# Mutating a minibinder against AmmeMemoRadiSam system protein A

The target is AmmeMemoRadiSam system protein A from an unclassified Blastocatellia bacterium, and the sequence used here may be just one domain of it. The binding site spans several strands, the loops around them and parts of nearby helices.

Target sequence: MSVDFPPDNISPTDLARISVESFVRDHVVIEPPRNPQGILAGRAGAFVTLRMRDGDLRGCIGTILPLKPTVAAEIIENAIGAACRDHRFSRVLPEELVDIVYGVDVLSAPEPVSGPEELDPLRFGIIISSVDGFRRGVLLPGISGIQTVEQQWQAVHSKAGISIGEKVLIQRFTVTRFGKD

Starting binder: PNYEGMGYRALLEAVAREFIKLFDAVDAFIKEARKRGANGESIERFAREHKAVKDGVLDVFRSLLQMPAQ

Co-folded model of the target and the binder:
């Protein structure tokens, strides 16, 4: 369809924006930059966050295990996911696009956690998984209203549908954050 | 890959990693064949068909592994 490629040095948030705009307006999935530069060239999980101009969450979808060869390609797909496949929200409509602000988090490879001293909701995101693997919750670091380990612990259990006290597998990760938190 | 003792999500990710390794190997082959001047139409048809299969398989894994985080 389109033969135009985004600039090789496009910012992650601009890439997310043009991915959402192209898909919402025209149902077109853009191609990634031909020779992505910097962090876009790496291979990592990524989350795309959409907020309304007033700050309200509009969608947040991502992958922890990178499924694309580049962060650029990962952002393109997860931007569409945040706009159209976050089941907490209706699909983004073309008339909403002008009011959407984009954020992108590029994840480090998660690492296992053995104790609460390894948690810090300002520095690290958290992943918890039930032992059977069917329930999982993820929280990014630096989320408004989550400042203590206890707050992070309670929130991620609630998201995962896992009872406090149930045995869980715990991982942490860092992000490189682009755009407004 | 060691699947024994894995929970469902860990197993799903382990399988996804194997598909990614396979697709990366095929991508590398295509790149090398183009560099060596392989028959353009034959290799380009293979590349298109490979891309279609890869995209379909990875879409399944994306639907199963994609998550909200806030």
């Amino acid at each position: 369809m389109s033969v135009d490629f985004p600039p090789d040095n496009i910012s992650p948030t601009d890439l997310a924006r043009i991915s959402v705009e192209s898909f919402v307006r025209d149902h077109v999935v853009i191609e990634p930059p031909r020779n992505p530069q910097g962090i876009l060239a790496g291979r990592a999980g990524a989350f795309v966050t959409l907020r309304m101009r007033d700050g309200d969450l509009r969608g947040c979808i991502g992958t922890i295990l990178p499924l694309k060869p580049t962060v650029a390609a990962e952002i393109i797909e997860n931007a569409i996911g945040a706009a159209c496949r976050d089941h907490r929200f209706s699909r983004v409509l073309p008339e909403e696009l002008v009011d959407i602000v984009y954020g992108v988090d590029v994840l480090s490879a998660p690492e296992p956690v053995s104790g609460p001293e390894e948690l810090d909701p300002l520095r690290f995101g958290i992943i918890i998984s039930s032992v059977d693997g069917f329930r999982r919750g993820v929280l990014l670091p630096g989320i408004s209203g989550i400042q203590t380990v206890e707050q992070q612990w309670q929130a991620v259990h609630s998201k995962a549908g896992i009872s406090i006290g149930e045995k869980v597998l715990i991982q942490r990760f860092t992000v490189t954050r682009f755009g407004k938190d | 890959p060691n699947y024994e003792g894995m929970g469902y999500r860990a197993l799903l990710e382990a399988v996804a990693r194997e598909f990614i390794k396979l697709f990366d190997a095929v991508d590398a082959f295509i790149k090398e064949a183009r560099k060596r001047g392989a028959n353009g139409e034959s290799i380009e048809r293979f590349a298109r068909e490979h891309k279609a299969v890869k995209d379909g398989v990875l879409d399944v894994f994306r639907s199963l592994l994609q998550m909200p985080a806030q």

The binder has 70 residues and meets the site with two helices and a C-terminal tail. Each design is made from the best one so far, called the parent, and compared with it. All structures and binding effects are computed rather than measured, so they may be mistaken.

## A69→M

If the A69→M design were built, would it bind better than the parent?

Probably not; it is predicted to fall short. Binder A69, in the tail, rests against target F47 and L140 and forms a backbone hydrogen bond with L140. Methionine touches more of the target, adding C60 and V138, but its backbone bonds to target C60 and R88 instead. Next door, binder Q70 loses its hydrogen bond to target T49. The larger side chain seems to push the tail out of place.

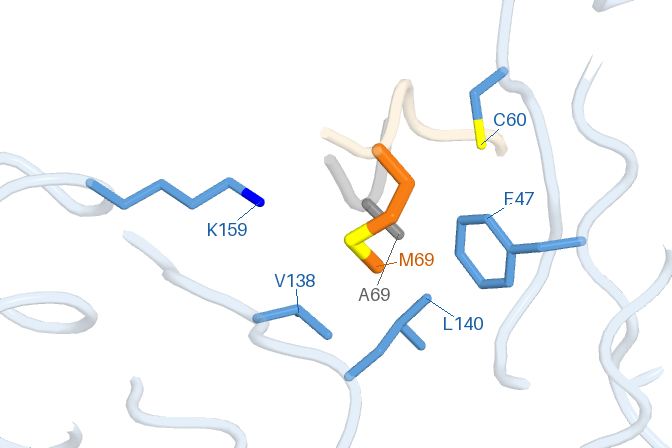
A69→M beside target F47, C60, V138 and L140, with the old side chain gray, the new one orange and the target's residues blue. Throughout, dashed lines are the polar contacts of just the one model drawn; the discussion ignores those that don't recur across predictions.

## Y8→M + F61→W

What does Y8→M + F61→W do to the interaction?

It is predicted to loosen it greatly. In the parent, Y8 on the first helix lies against target G133 and F134, its backbone bonded to D132, while F61 on the second helix contacts target L67. The new design has no reliable modelled placement. Losing one ring or enlarging the other could spoil the fit, and the two effects cannot be separated.

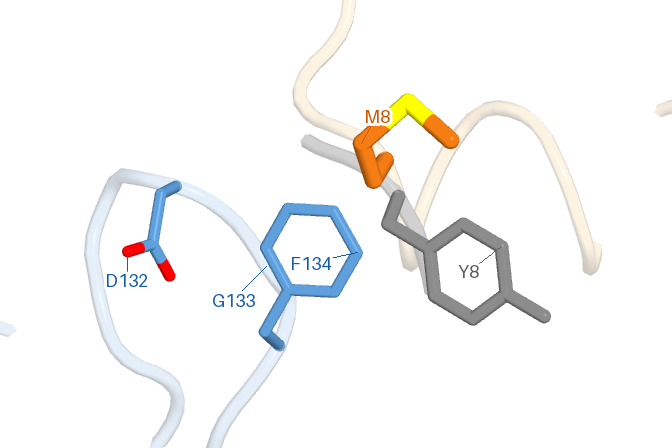
Y8→M near target D132, G133 and F134.

## L65→W

Does L65→W make a better binder, a worse one or an equivalent one?

A much worse one, by prediction. Binder L65, on the second helix, only grazes target G62, L65 and L67. With tryptophan there, the binder finds no convincing position on the target. Light contact need not mean spare room, and the big double ring may simply not fit.

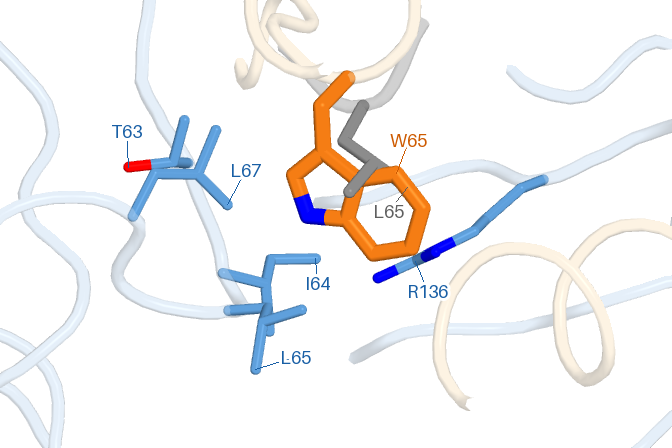
L65→W among target T63, I64, L65, L67 and R136.

## A16→D + R62→K

How does A16→D + R62→K compare with the parent?

It is expected to underperform by a wide margin. Binder A16, on the first helix, just brushes target L65. Binder R62, on the second, lies against target L67 and E77, forms a salt bridge with E74 and hydrogen-bonds to N78, though it also sits near the positive K68. No dependable complex emerges for the pair of mutations. Aspartate may be unwelcome beside a leucine, or lysine may fail to replace arginine's bonds.

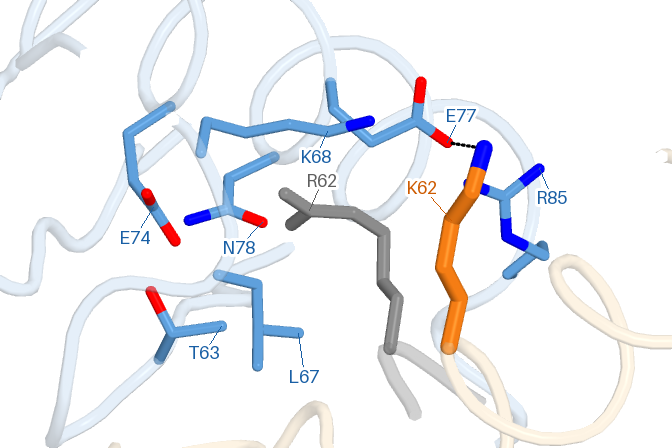
R62→K with target L67, K68, E74, E77 and N78.

## L65→Y

Gain, loss or no change from L65→Y?

A large predicted loss. The leucine's faint contacts on the target give way to a design that cannot be placed with confidence. Since tyrosine and tryptophan fare alike, binder position 65 probably lacks room for a large ring, whether against the target or within the binder's own fold.

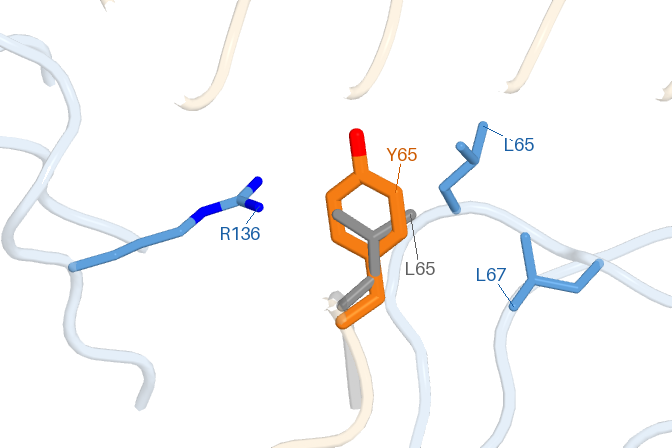
L65→Y near target L65, L67 and R136.

## L58→K

Does the L58→K design lose affinity?

Yes, it is predicted to lose a great deal. Binder L58, on the second helix, makes only glancing contact with target L67, and the lysine version has no trustworthy bound structure. So little contact hardly explains the loss. The leucine may help hold the binder's helices together, a job that suits a charged side chain poorly.

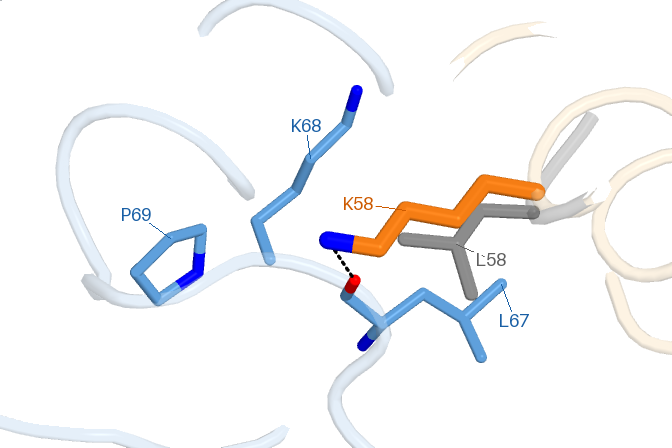
L58→K beside target L67, K68 and P69.

## R9→F

Would R9→F, once built, beat the parent?

Probably not; the two are predicted to be about even. Binder R9, on the first helix, lies against target G133 and R136, putting two positive charges close together. Phenylalanine removes that pairing, touches target F134 and R136, and forms a backbone hydrogen bond with G133. Relieving the repulsion with a neutral ring is apparently not enough, and the parent stays.

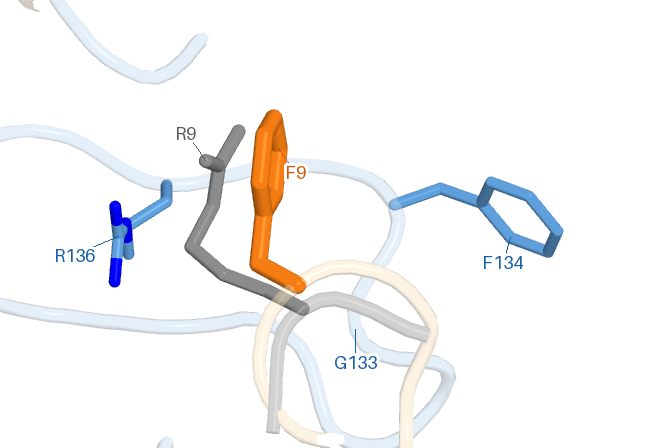
R9→F with target G133, F134 and R136.

## R9→D

What happens to the interaction with R9→D?

It is predicted to tighten. Where arginine faces target R136 with the same charge, aspartate forms a salt bridge with it. It also hydrogen-bonds to target S129 and, through its backbone, to G133. Phenylalanine makes that backbone bond too without any benefit, so the salt bridge and the bond to S129 are the likelier causes. This design becomes the parent.

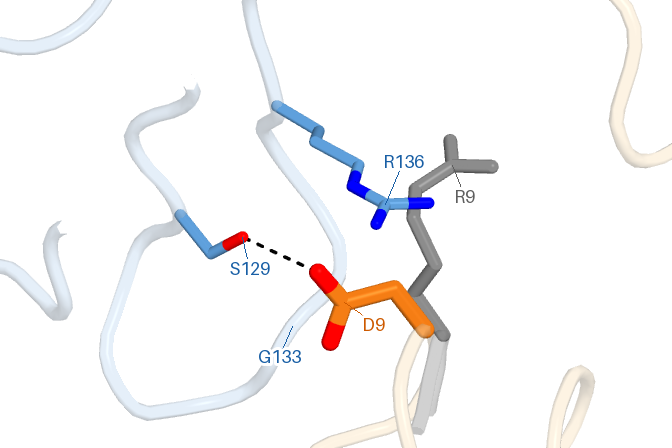
R9→D with target S129, G133 and R136.

## M67→K

Is the M67→K binder better, worse or equivalent?

Far worse, according to the prediction. Binder M67, in the tail, lies along target R136, G137 and V138, with a backbone hydrogen bond to G62. With lysine, no credible binding arrangement appears. The two side chains are similar in length, so the likely trouble is a positive charge on a largely nonpolar patch next to an arginine.

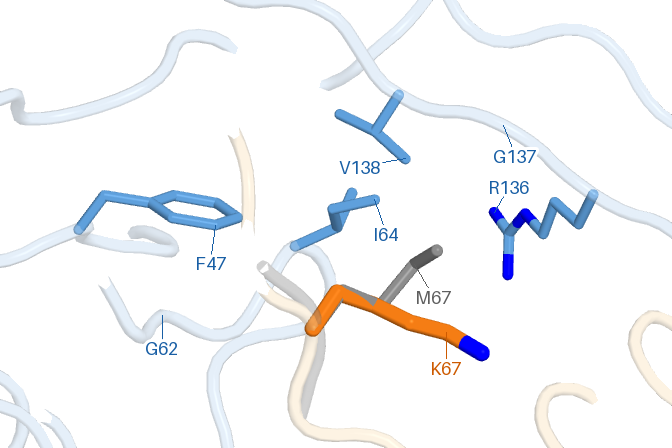
M67→K among target F47, G62, R136, G137 and V138.

## Y8→F + D9→E

How does Y8→F + D9→E measure up to the parent?

It is predicted to do much worse. Binder F8 keeps the tyrosine's contacts with target D132, G133 and F134. Binder E9 keeps the bond to target S129 and the salt bridge with R136, but loses the backbone bond to G133, and binder F61 comes away from target L67. The longer acid may shift the binder. Still, these small differences do not fully explain the drop, and neither mutation is tested alone.

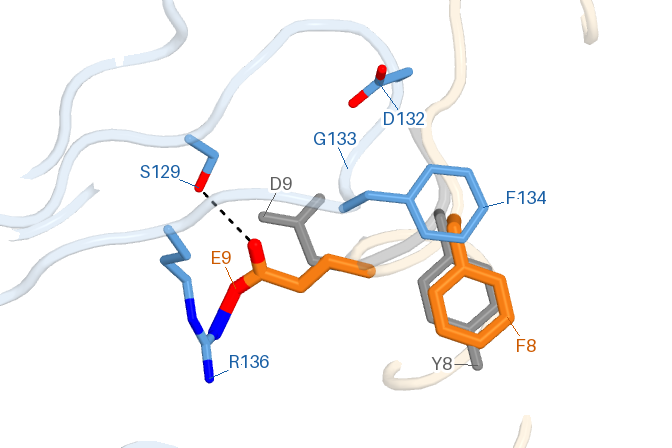
Y8→F + D9→E near target S129, D132, G133, F134 and R136.

## R62→Y

Is R62→Y a gain, a loss or neither?

A predicted gain. In this parent, binder R62 touches target L67 and E77 and sits near the like charge of K68, without its earlier salt bridge to E74. Tyrosine fits against target T63, L67, K68, E74 and E77 and hydrogen-bonds to E74. Elsewhere, binder L65 settles against target L67, and binder P68 against target I61. A neutral ring with a polar tip plausibly suits a patch that mixes nonpolar surface with both charges. Y62 joins D9 in the new parent.

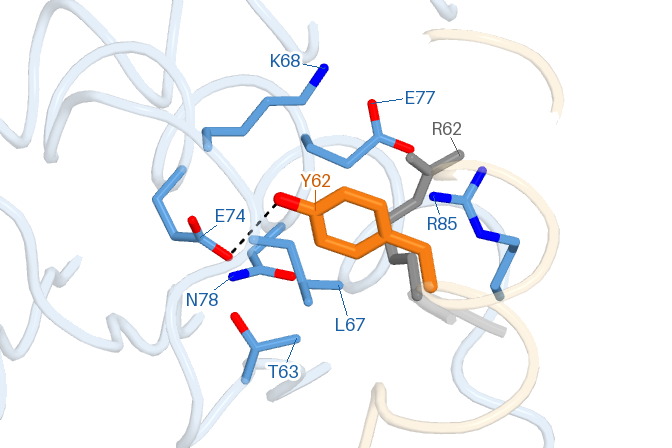
R62→Y with target T63, L67, K68, E74 and E77.

## A69→L

Does A69→L cost affinity?

Yes, the predicted cost is large. Leucine touches the same target residues as the parent's alanine: F47, V138 and L140. As with methionine, though, the backbone gives up target L140 for C60 and R88. Binder M67 loses contact with target G137, and binder Q70 with target T49 and L140. Extra bulk again appears to dislodge the tail.

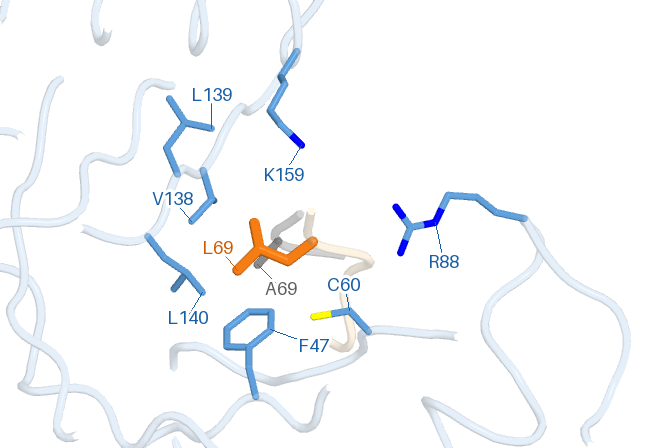
A69→L beside target F47, C60, R88, V138 and L140.

## A69→D

Assuming A69→D were made, would it outdo the parent?

Probably not; it is expected to fall far short. Aspartate gains a salt bridge with target K159, but loses alanine's contact with V138 and makes the same backbone switch from L140 to C60 and R88. Binder D9, M67 and P68 also lose contacts. Three different replacements disturb the same backbone bond, which suggests that small size matters most here.

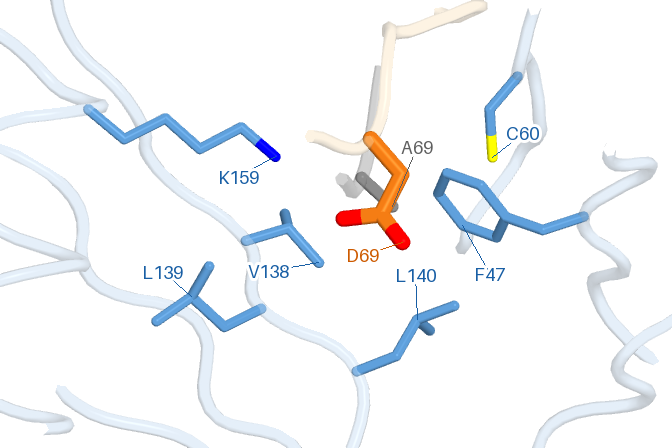
A69→D beside target F47, C60, V138, L140 and K159.

## M67→V

What does M67→V do to the binder's hold on the target?

Nothing notable; it is predicted to hold. In this parent, the methionine reaches target F47, I64, R136, G137 and V138. Valine touches only F47 but keeps the backbone bond to target G62. Methionine's long reach therefore seems dispensable if the side chain stays nonpolar. The parent keeps M67.

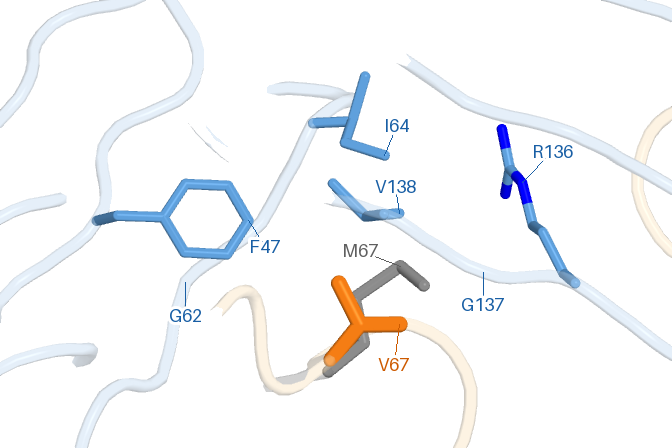
M67→V among target F47, G62, I64, R136, G137 and V138.

## R17→W

Better, worse or equivalent with R17→W?

About equivalent, as modelled. Binder R17, on the first helix, leans on target L65, while tryptophan only skims target R43, L65 and P66. This position probably contributes little, and the mutation is not kept.

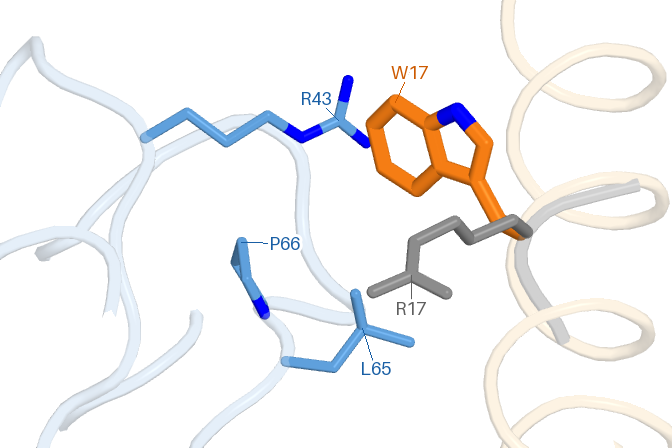
R17→W near target R43, L65 and P66.

## Q66→E + P68→D

How does Q66→E + P68→D fare against the parent?

It is predicted to outperform it. In the parent's tail, Q66 and P68 both touch target I61, and Q66 hydrogen-bonds to target N78 and R85. Binder E66 keeps the I61 contact and trades those bonds for a salt bridge with R85. Binder D68 leaves I61 and forms salt bridges with target R88 and K159, although it lies near the negative D86. Matching this positive cluster probably outweighs that repulsion, but neither mutation can be credited separately. Both pass into the new parent.

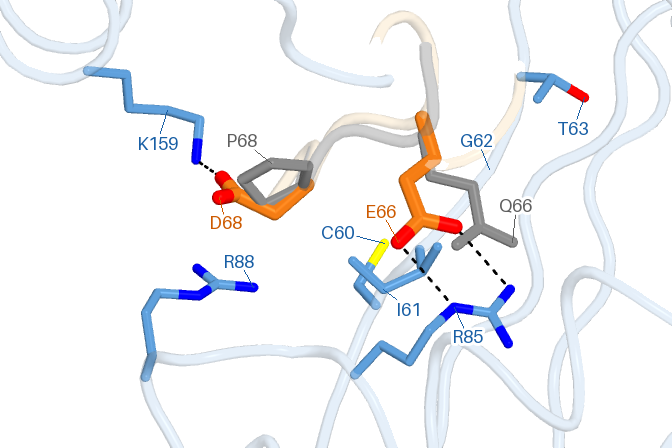
Q66→E + P68→D with target I61, R85, R88 and K159.

## M67→I

Does M67→I give up any affinity?

No, predicted affinity is roughly preserved. Isoleucine loses methionine's contacts with target R136 and G137, touches F47 and V138, and keeps the backbone bond to G62. Like valine, it appears to supply enough nonpolar surface without offering an advantage, so M67 stays.

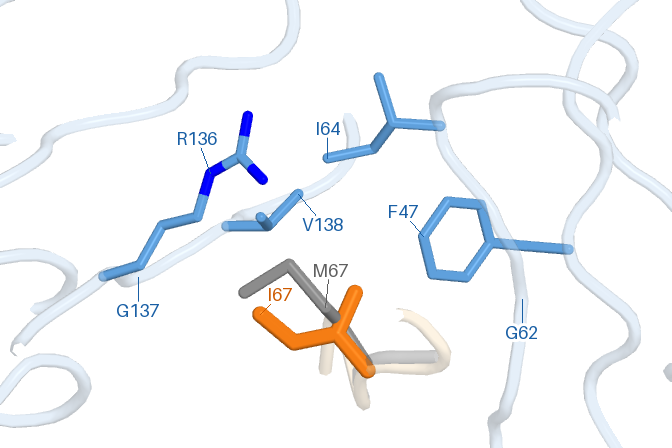
M67→I among target F47, G62, R136, G137 and V138.

## What the target wants from a binder

The best design carries R9→D + R62→Y + Q66→E + P68→D. It is predicted to bind far better than the starting binder, and its interface is modelled with confidence.

Final binder: PNYEGMGYDALLEAVAREFIKLFDAVDAFIKEARKRGANGESIERFAREHKAVKDGVLDVFYSLLEMDAQ

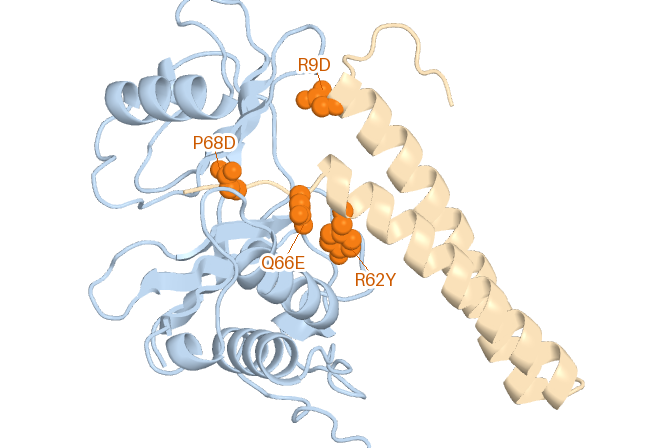
The whole final complex, with the target pale blue, the binder pale orange and the side chains that differ from the start as orange spheres.

On the first helix, the predictions favor aspartate at binder position 9, facing target S129 and R136. Binder Y8 rests on the target's D132–F134 loop, and binder E13 and D24, never varied, pair with target R136 and R43. Binder position 17 accepts either arginine or tryptophan.

On the second helix, they favor tyrosine at binder position 62, bonded to target E74. It joins binder F61, and I20 from the first helix, around target L67.

In the tail, they favor acids at binder positions 66 and 68 together, facing target R85, R88 and K159. Position 67 suits a nonpolar residue such as methionine, valine or isoleucine, with its backbone bonded to target G62. Position 69 does best as alanine, which preserves the backbone bond to target L140 and leaves binder Q70 bonded to target T49 and R51.

The predictions argue against larger side chains at binder position 69, big rings at 65 and lysine at 58 or 67. They also disfavor Y8→M + F61→W, A16→D + R62→K and Y8→F + D9→E, though only as pairs.